Q: What surface of the target does this binder cover?

A: A helical face of a RING-type E3 ubiquitin transferase from Pentapetalae, with hydrophobic side chains bordered by a positively charged patch. The structures, like every gain, loss or neutral effect discussed here, are computed rather than measured.

Q: The target sequence is: MSPIVGSKQAEQLKQDGNSYFQKNRFGAAIDAYTEAITLCPNVPIYWTNRALCHRKRNDWQRVEEDCRKAIQLDHNSVKAHYYLGLALLQKEQYAEGVRELEKVSHCLLHMFKYLSGKWQLSIHQIGT

The starting 63-residue minibinder is: MDKEEIKKIQEKIEELFEKFFSDDGEEYIKKPPPNPEVPKLIEQIARLLKILVKWVEKEERKK

This is the structural model for those sequences.
Amino acid sequence: MSPIVGSKQAEQLKQDGNSYFQKNRFGAAIDAYTEAITLCPNVPIYWTNRALCHRKRNDWQRVEEDCRKAIQLDHNSVKAHYYLGLALLQKEQYAEGVRELEKVSHCLLHMFKYLSGKWQLSIHQIGT
Amino acid sequence: MDKEEIKKIQEKIEELFEKFFSDDGEEYIKKPPPNPEVPKLIEQIARLLKILVKWVEKEERKK
Repeated sequence: MSPIVGSKQAEQLKQDGNSYFQKNRFGAAIDAYTEAITLCPNVPIYWTNRALCHRKRNDWQRVEEDCRKAIQLDHNSVKAHYYLGLALLQKEQYAEGVRELEKVSHCLLHMFKYLSGKWQLSIHQIGT
Repeated sequence: MDKEEIKKIQEKIEELFEKFFSDDGEEYIKKPPPNPEVPKLIEQIARLLKILVKWVEKEERKK
């Protein structure tokens, strides 16, 4: 299967997973995202979407695993750092959890710096 | 603040993430929406994160 055809198929599978997720069918959503990952394993969003399904099922070990992979692929993923932080807090690994939550703040500041030129956002209001 | 209040804060952050990172799956950095609600959502998330971090640091000191 060519990378272009596989990429289109993986995006359709993500959309199928999103539809199942909105219906609270988290098992089916996980299966759809897993197929997308099999076709295109280097797309961070597929991993964070699957982690959110595991979050809805309180499967914190799988949340941690998928978030770490998403971060490996995109170090600035806001969702991945947040859900990794939550998973670490569930393990009472508070120092590590706080470090991940502080990375969420860094990612938000990065987004604000990009957006400030268009929307006059105050960077000082979100913590410098 | 107790564990129940912290759980409510976590649930609120997740609700705001769903609004901010909709089903398109992309970070807004590449295609920022021209929507004044996005800065408000980001500010709400940042404020709730500060509360959560302060609570975690307080719990760590109790060890």

How do they meet?

A: The binder's first helix lies against target Y82 and the charged patch, a loop crosses target M111, and the second helix runs from target F112 to Y94. This is our initial working design, the reference for each trial until something improves on it.

Q: Is the predicted effect of binder replacements I13->V, F20->L, P39->A and I42->A on affinity positive, negative or null?

A: Null, so the working design stays. In the second helix, A42 only grazes target L108 and F112, where I42 packs, but A39 reaches F112. First-helix L20 also gains target M111, so gains may offset losses.

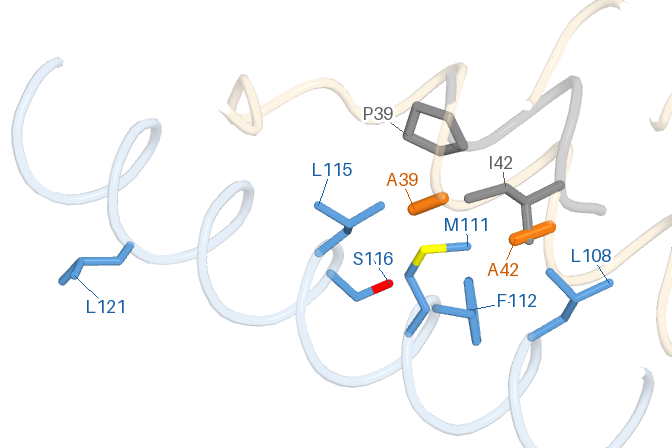
P39->A and I42->A are shown near target L108, F112 and L121, with old side chains gray, new ones orange and target residues blue. Dashes in these pictures mark polar contacts in a single prediction; the discussion ignores those that don't recur across predictions.

Q: Do E14->N, F21->Q, E27->Y and I42->L tend to improve or spoil predicted binding?

A: They spoil it badly, and no reliable pose emerges. Binder E14 normally pairs with target R55, and loop residue F21 rests on target V78, K79 and M111. Neutral amides probably replace neither charge nor ring well.

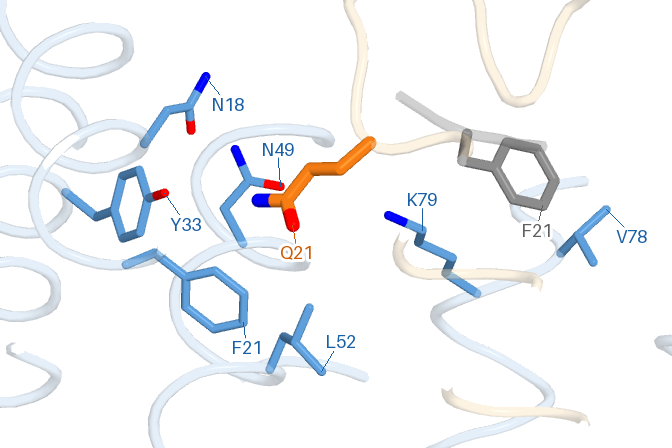
Binder F21->Q is overlaid on the earlier pose near target V78 and K79.

Q: What is predicted for E18->Q, E26->D, P34->R and V53->L?

A: Decline. Binder Q18 cannot keep the salt bridge to target K56, and binder L53 might crowd target L101, but without a dependable pose the cause is unclear.

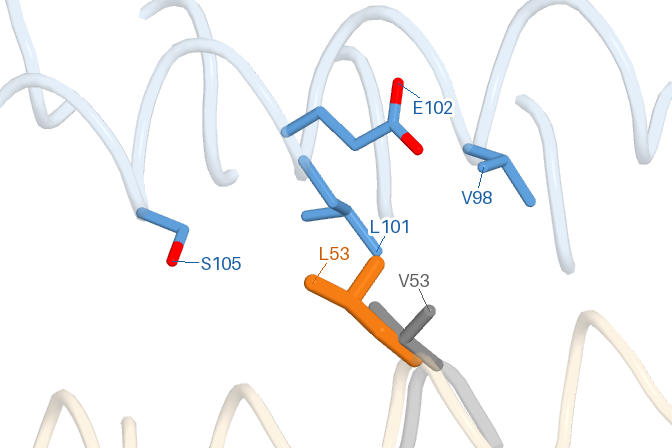
V53->L is shown with target V98, L101 and E102.

Q: Is the modelled effect of I42->T and V56->A positive, negative or null?

A: Strongly positive, and both enter the working design. These second-helix side chains shrink: T42 keeps target F112 and A56 keeps target Y94, while binder V53 and E57 gain target V98 and binder W55 gains Y94. The helix may settle closer, though neither replacement can be credited alone.

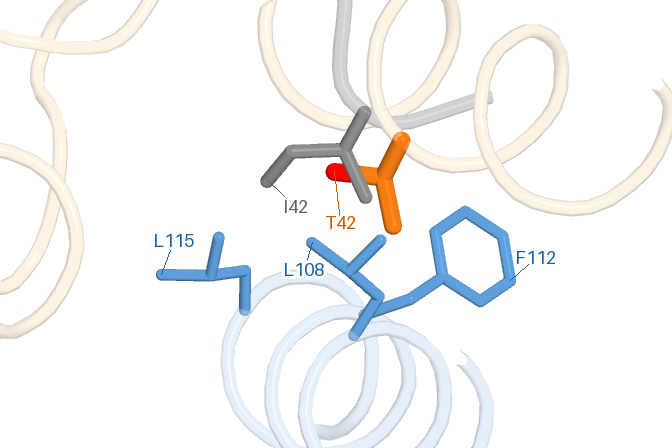
I42->T is shown beside target L108, F112 and L115.

Q: Are I13->W and T42->Q expected to improve or spoil binding?

A: To spoil it severely, leaving no trustworthy pose. Binder I13 sits against target Y82 and T42 against target F112, where larger side chains may not fit.

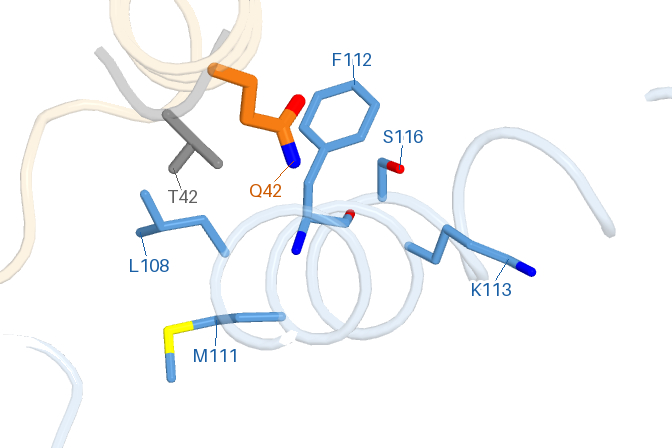
T42->Q is overlaid on the earlier pose near target L108 and F112.

Q: Briefly, what is the predicted consequence of F17->S and I29->V?

A: Steep decline. The loop's V29 still touches target M111, but the first helix loses the ring covering target V78 and Y82. Serine is probably too small and polar there.

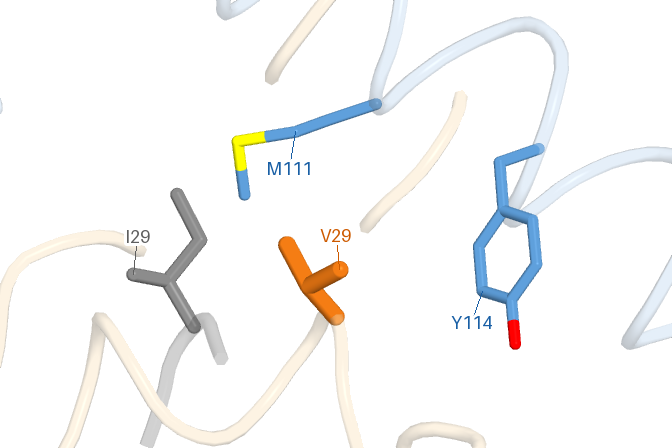
I29->V is shown near target M111 and Y114, with the old binder overlaid on the new pose.

Q: Do E14->R, E18->R, P39->V and K63->N compute as positive, negative or null?

A: Strongly negative, with no convincing pose. Binder R14 replaces a salt bridge to target R55 with a like charge, and R18 adds another nearby, so repulsion is plausible.

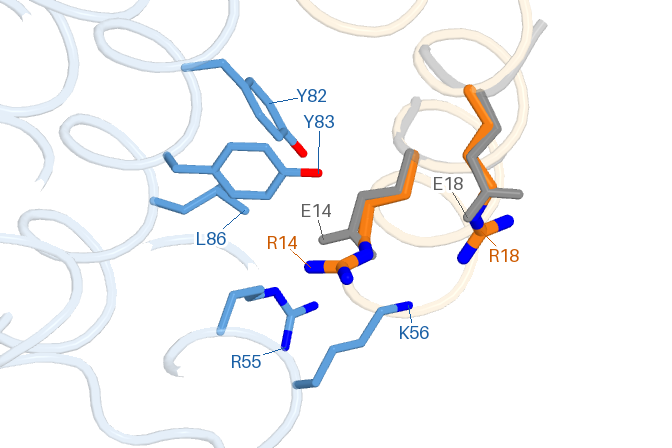
E14->R and E18->R are overlaid on the earlier pose near target R55 and K56.

Q: Do P32->I and L49->F improve or spoil modelled binding?

A: They spoil it greatly. The loop's I32 reaches target W119, and second-helix F49 adds target L101 and L108 to Y82 and V104. These added contacts don't explain the loss, though the ring may fit awkwardly.

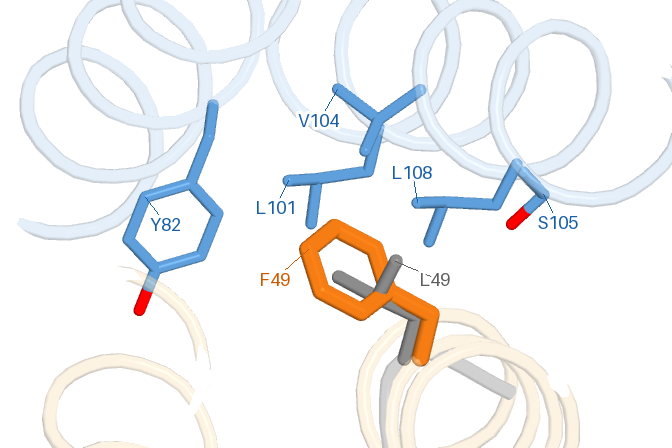
L49->F is shown among target Y82, L101, V104 and L108.

Q: Sum up the prediction for I13->V and F17->Q.

A: Sharp decline, without a reliable pose. Binder V13 is tolerated in the first trial, so suspicion falls on polar Q17 facing target V78 and Y82.

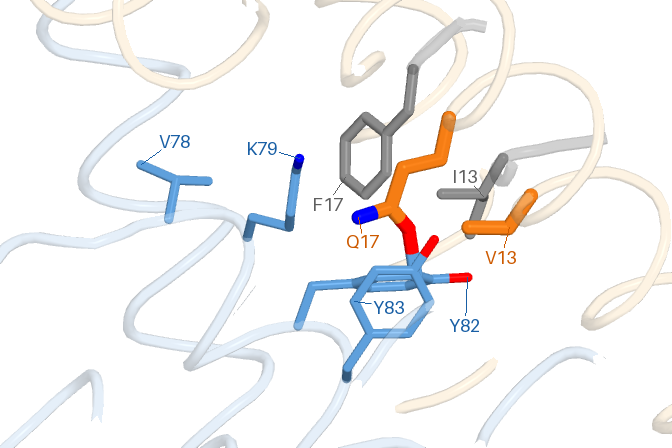
F17->Q and I13->V are shown near target V78 and Y82.

Q: Which way do G25->R, E26->N, I29->F and V53->Y move predicted affinity?

A: Downward. Binder F29 adds target L115 and Y53 adds target E102, but the loop loses E26's hydrogen bonds to target S77 and the backbone of V78 and K79. That loss, or bulk at 53, may outweigh the extra packing.

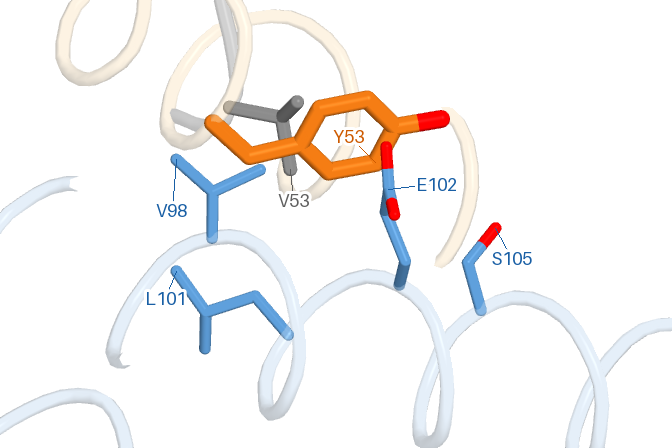
V53->Y is shown beside target V98, L101 and E102.

Q: Do E26->K and L52->Q improve or spoil computed binding?

A: Seemingly neither. Binder K26 gives up those same hydrogen bonds, so they appear dispensable. Second-helix Q52 keeps target L101 and adds L89.

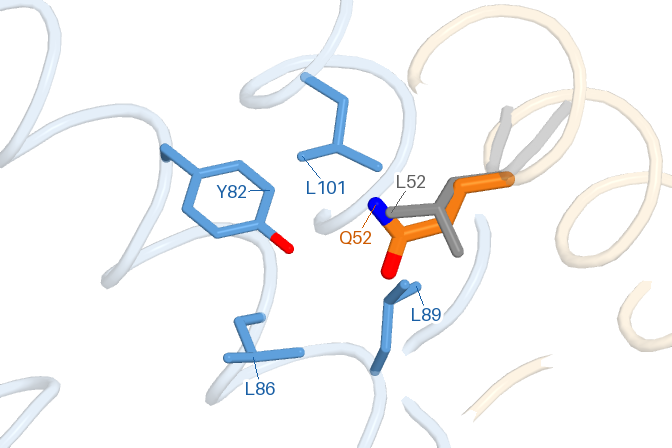
L52->Q is shown near target L89 and L101.

Q: What change is predicted from F17->V, F21->I, R47->V and L49->V?

A: None. The pose shifts, with binder V17 moving to target K79 and binder V49 to target L101. The loop's I21 still covers target V78 and K79, suggesting that another hydrophobic side chain can replace the ring.

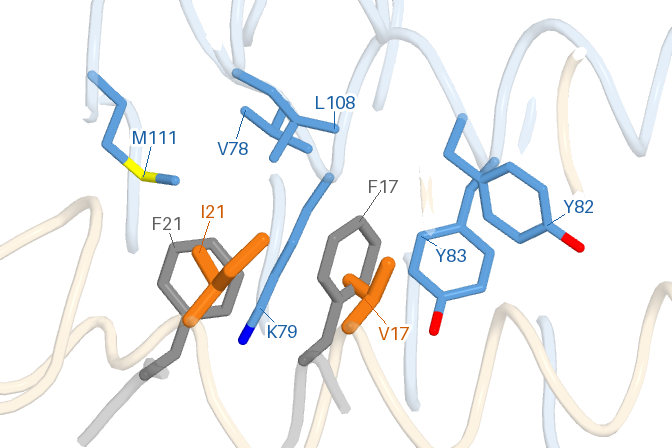
F21->I and F17->V are shown with target V78, K79 and M111.

Q: Is the expected effect of Q10->I and P32->V positive, negative or null?

A: Null. First-helix I10 rests on target L86 as glutamine does, and the loop's V32 merely brushes target W119.

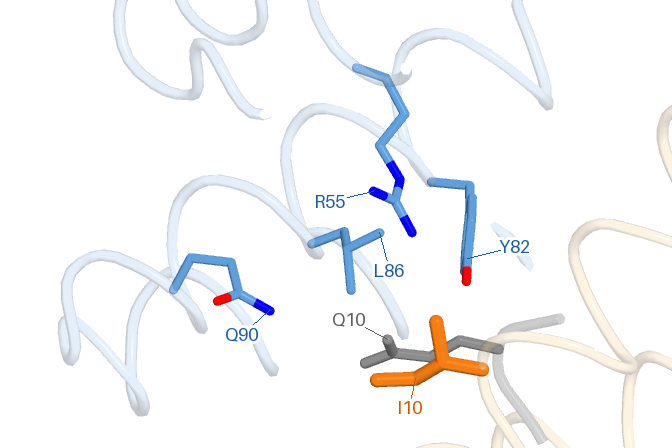
Q10->I is shown near target Y82 and L86.

Q: Do F17->V, F21->R, A56->G and E57->D improve or spoil predicted binding?

A: They spoil it badly, and the pose shifts. Binder R21 scarcely reaches target K79, a like charge, while binder G56 and D57 loosen against target Y94 and V98. Packing seems to suffer at both ends.

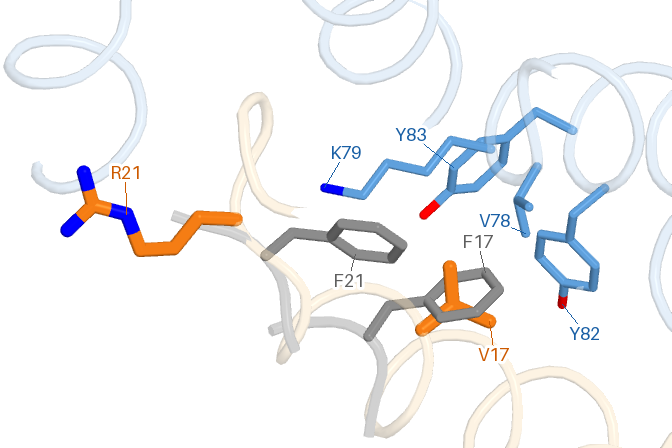
F17->V and F21->R are shown near target V78 and K79.

Q: Give a verdict on the modelled consequence of F17->V, D23->P, P34->V and A46->I.

A: Improvement, and all four join the working design. Three largely idle binder positions engage: the loop's P23 makes a backbone hydrogen bond to target N49, its V34 meets target L115, and second-helix I46 meets target L109. Binder V17 moves to target K79, which binder E18 now pairs with. The added hydrophobic packing plausibly helps, but no replacement is isolated.

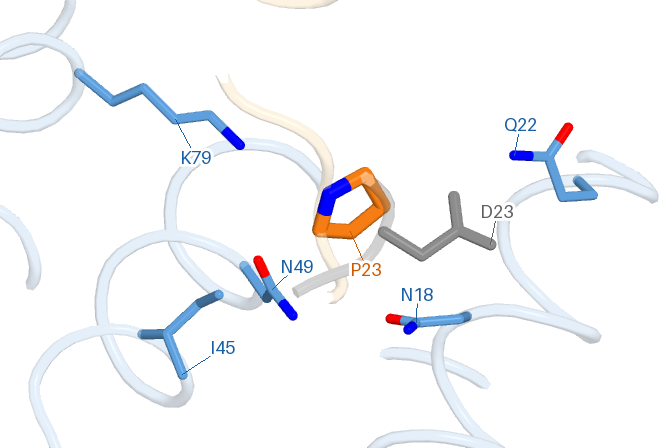
D23->P is shown near target N18, Q22 and N49.

Q: Are Q10->D, K50->W, W55->V and E57->L positive, negative or null for predicted affinity?

A: Strongly negative. Binder D10 loses target L86, V55 loses target Y94, and W50 finds no steady partner. Removing the binder's negative charge near target E102 apparently cannot compensate.

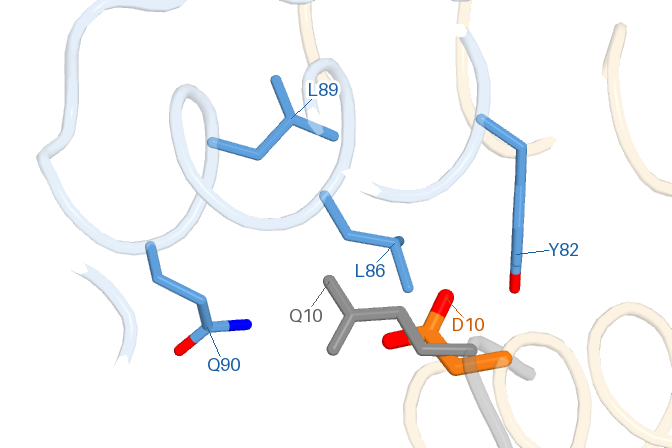
Q10->D is shown beside target Y82 and L86.

Q: Are E14->M, P23->Y, D24->V and V34->N expected to improve or spoil binding?

A: Neither, it seems. The loop loses hydrogen bonds and its hold on target L115. Binder M14 trades salt bridges for packing against target R55, Y82, Y83 and L86, while binder E11 takes over pairing with R55, perhaps balancing things.

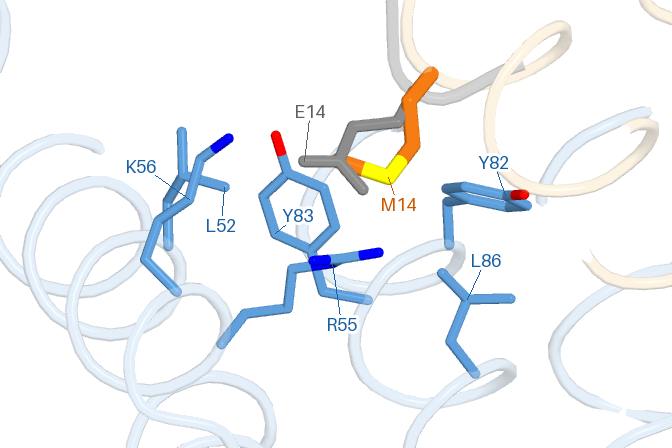
E14->M is shown among target R55, Y82, Y83 and L86.

Q: Briefly, what is predicted for I13->Y, F21->Y, P32->A and E43->N?

A: Steep decline, with no dependable pose. Binder Y13 may crowd target Y82, and binder Y21 may force a hydroxyl among target V78, L108 and M111.

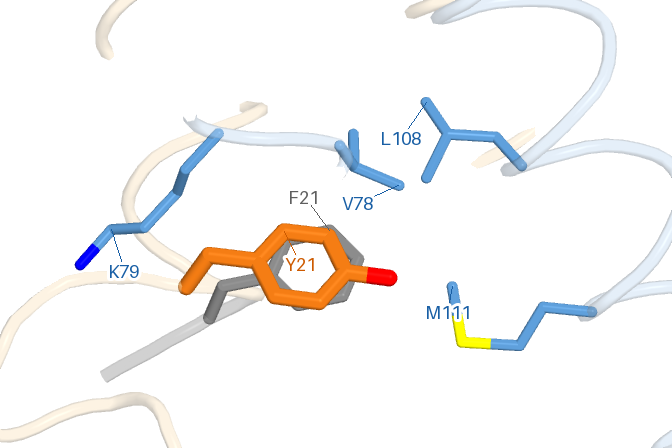
F21->Y is shown with target V78, K79, L108 and M111.

Q: Is the computed effect of K50->Y and L52->V positive, negative or null?

A: Null. Binder position 50 still lacks a steady partner, and the shorter V52 keeps target L101 while releasing L89.

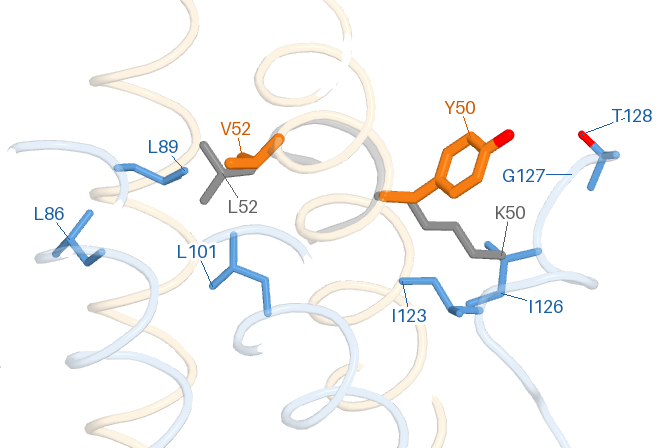
L52->V and K50->Y are shown with target L89, L101 and I123.

Q: Which design comes out best?

A: The one carrying F17->V, D23->P, P34->V, I42->T, A46->I and V56->A, predicted to bind far better than the start, with a confidently modelled interface: MDKEEIKKIQEKIEELVEKFFSPDGEEYIKKPPVNPEVPKLTEQIIRLLKILVKWAEKEERKK

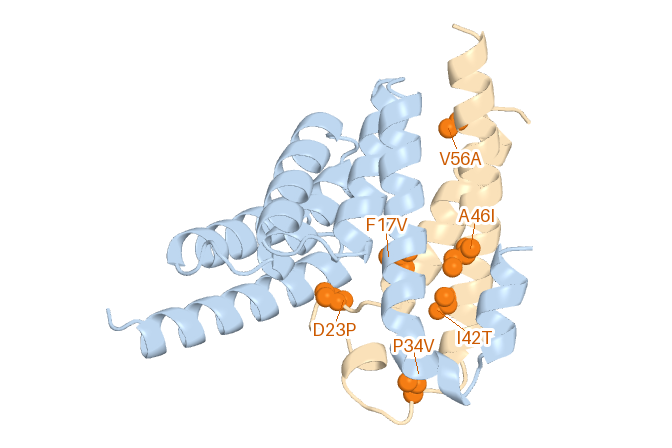
The final complex shows the target in pale blue and the binder in pale orange, with changed side chains as orange spheres.

Q: What does this target want from a binder?

A: Since replacements come in groups, each preference is an inference. Along the target's hydrophobic stretch from Y94 to L115, the predictions favor compact binder residues T42 and A56, aliphatic side chains at 34, 46, 49 and 53, and keeping W55. Around target V78, K79 and Y82, they favor a modest aliphatic residue at binder position 13, valine or phenylalanine at 17, and phenylalanine or isoleucine at 21, with P23 in the loop. Binder glutamates at 14 and 18 suit target R55, K56 and K79, although methionine is tolerated at 14.

They disfavor arginine facing that positive patch, polar residues at binder positions 17 and 21, and extra bulk at 13, 42, 49 or 53. Fit appears to matter more than simply adding contacts.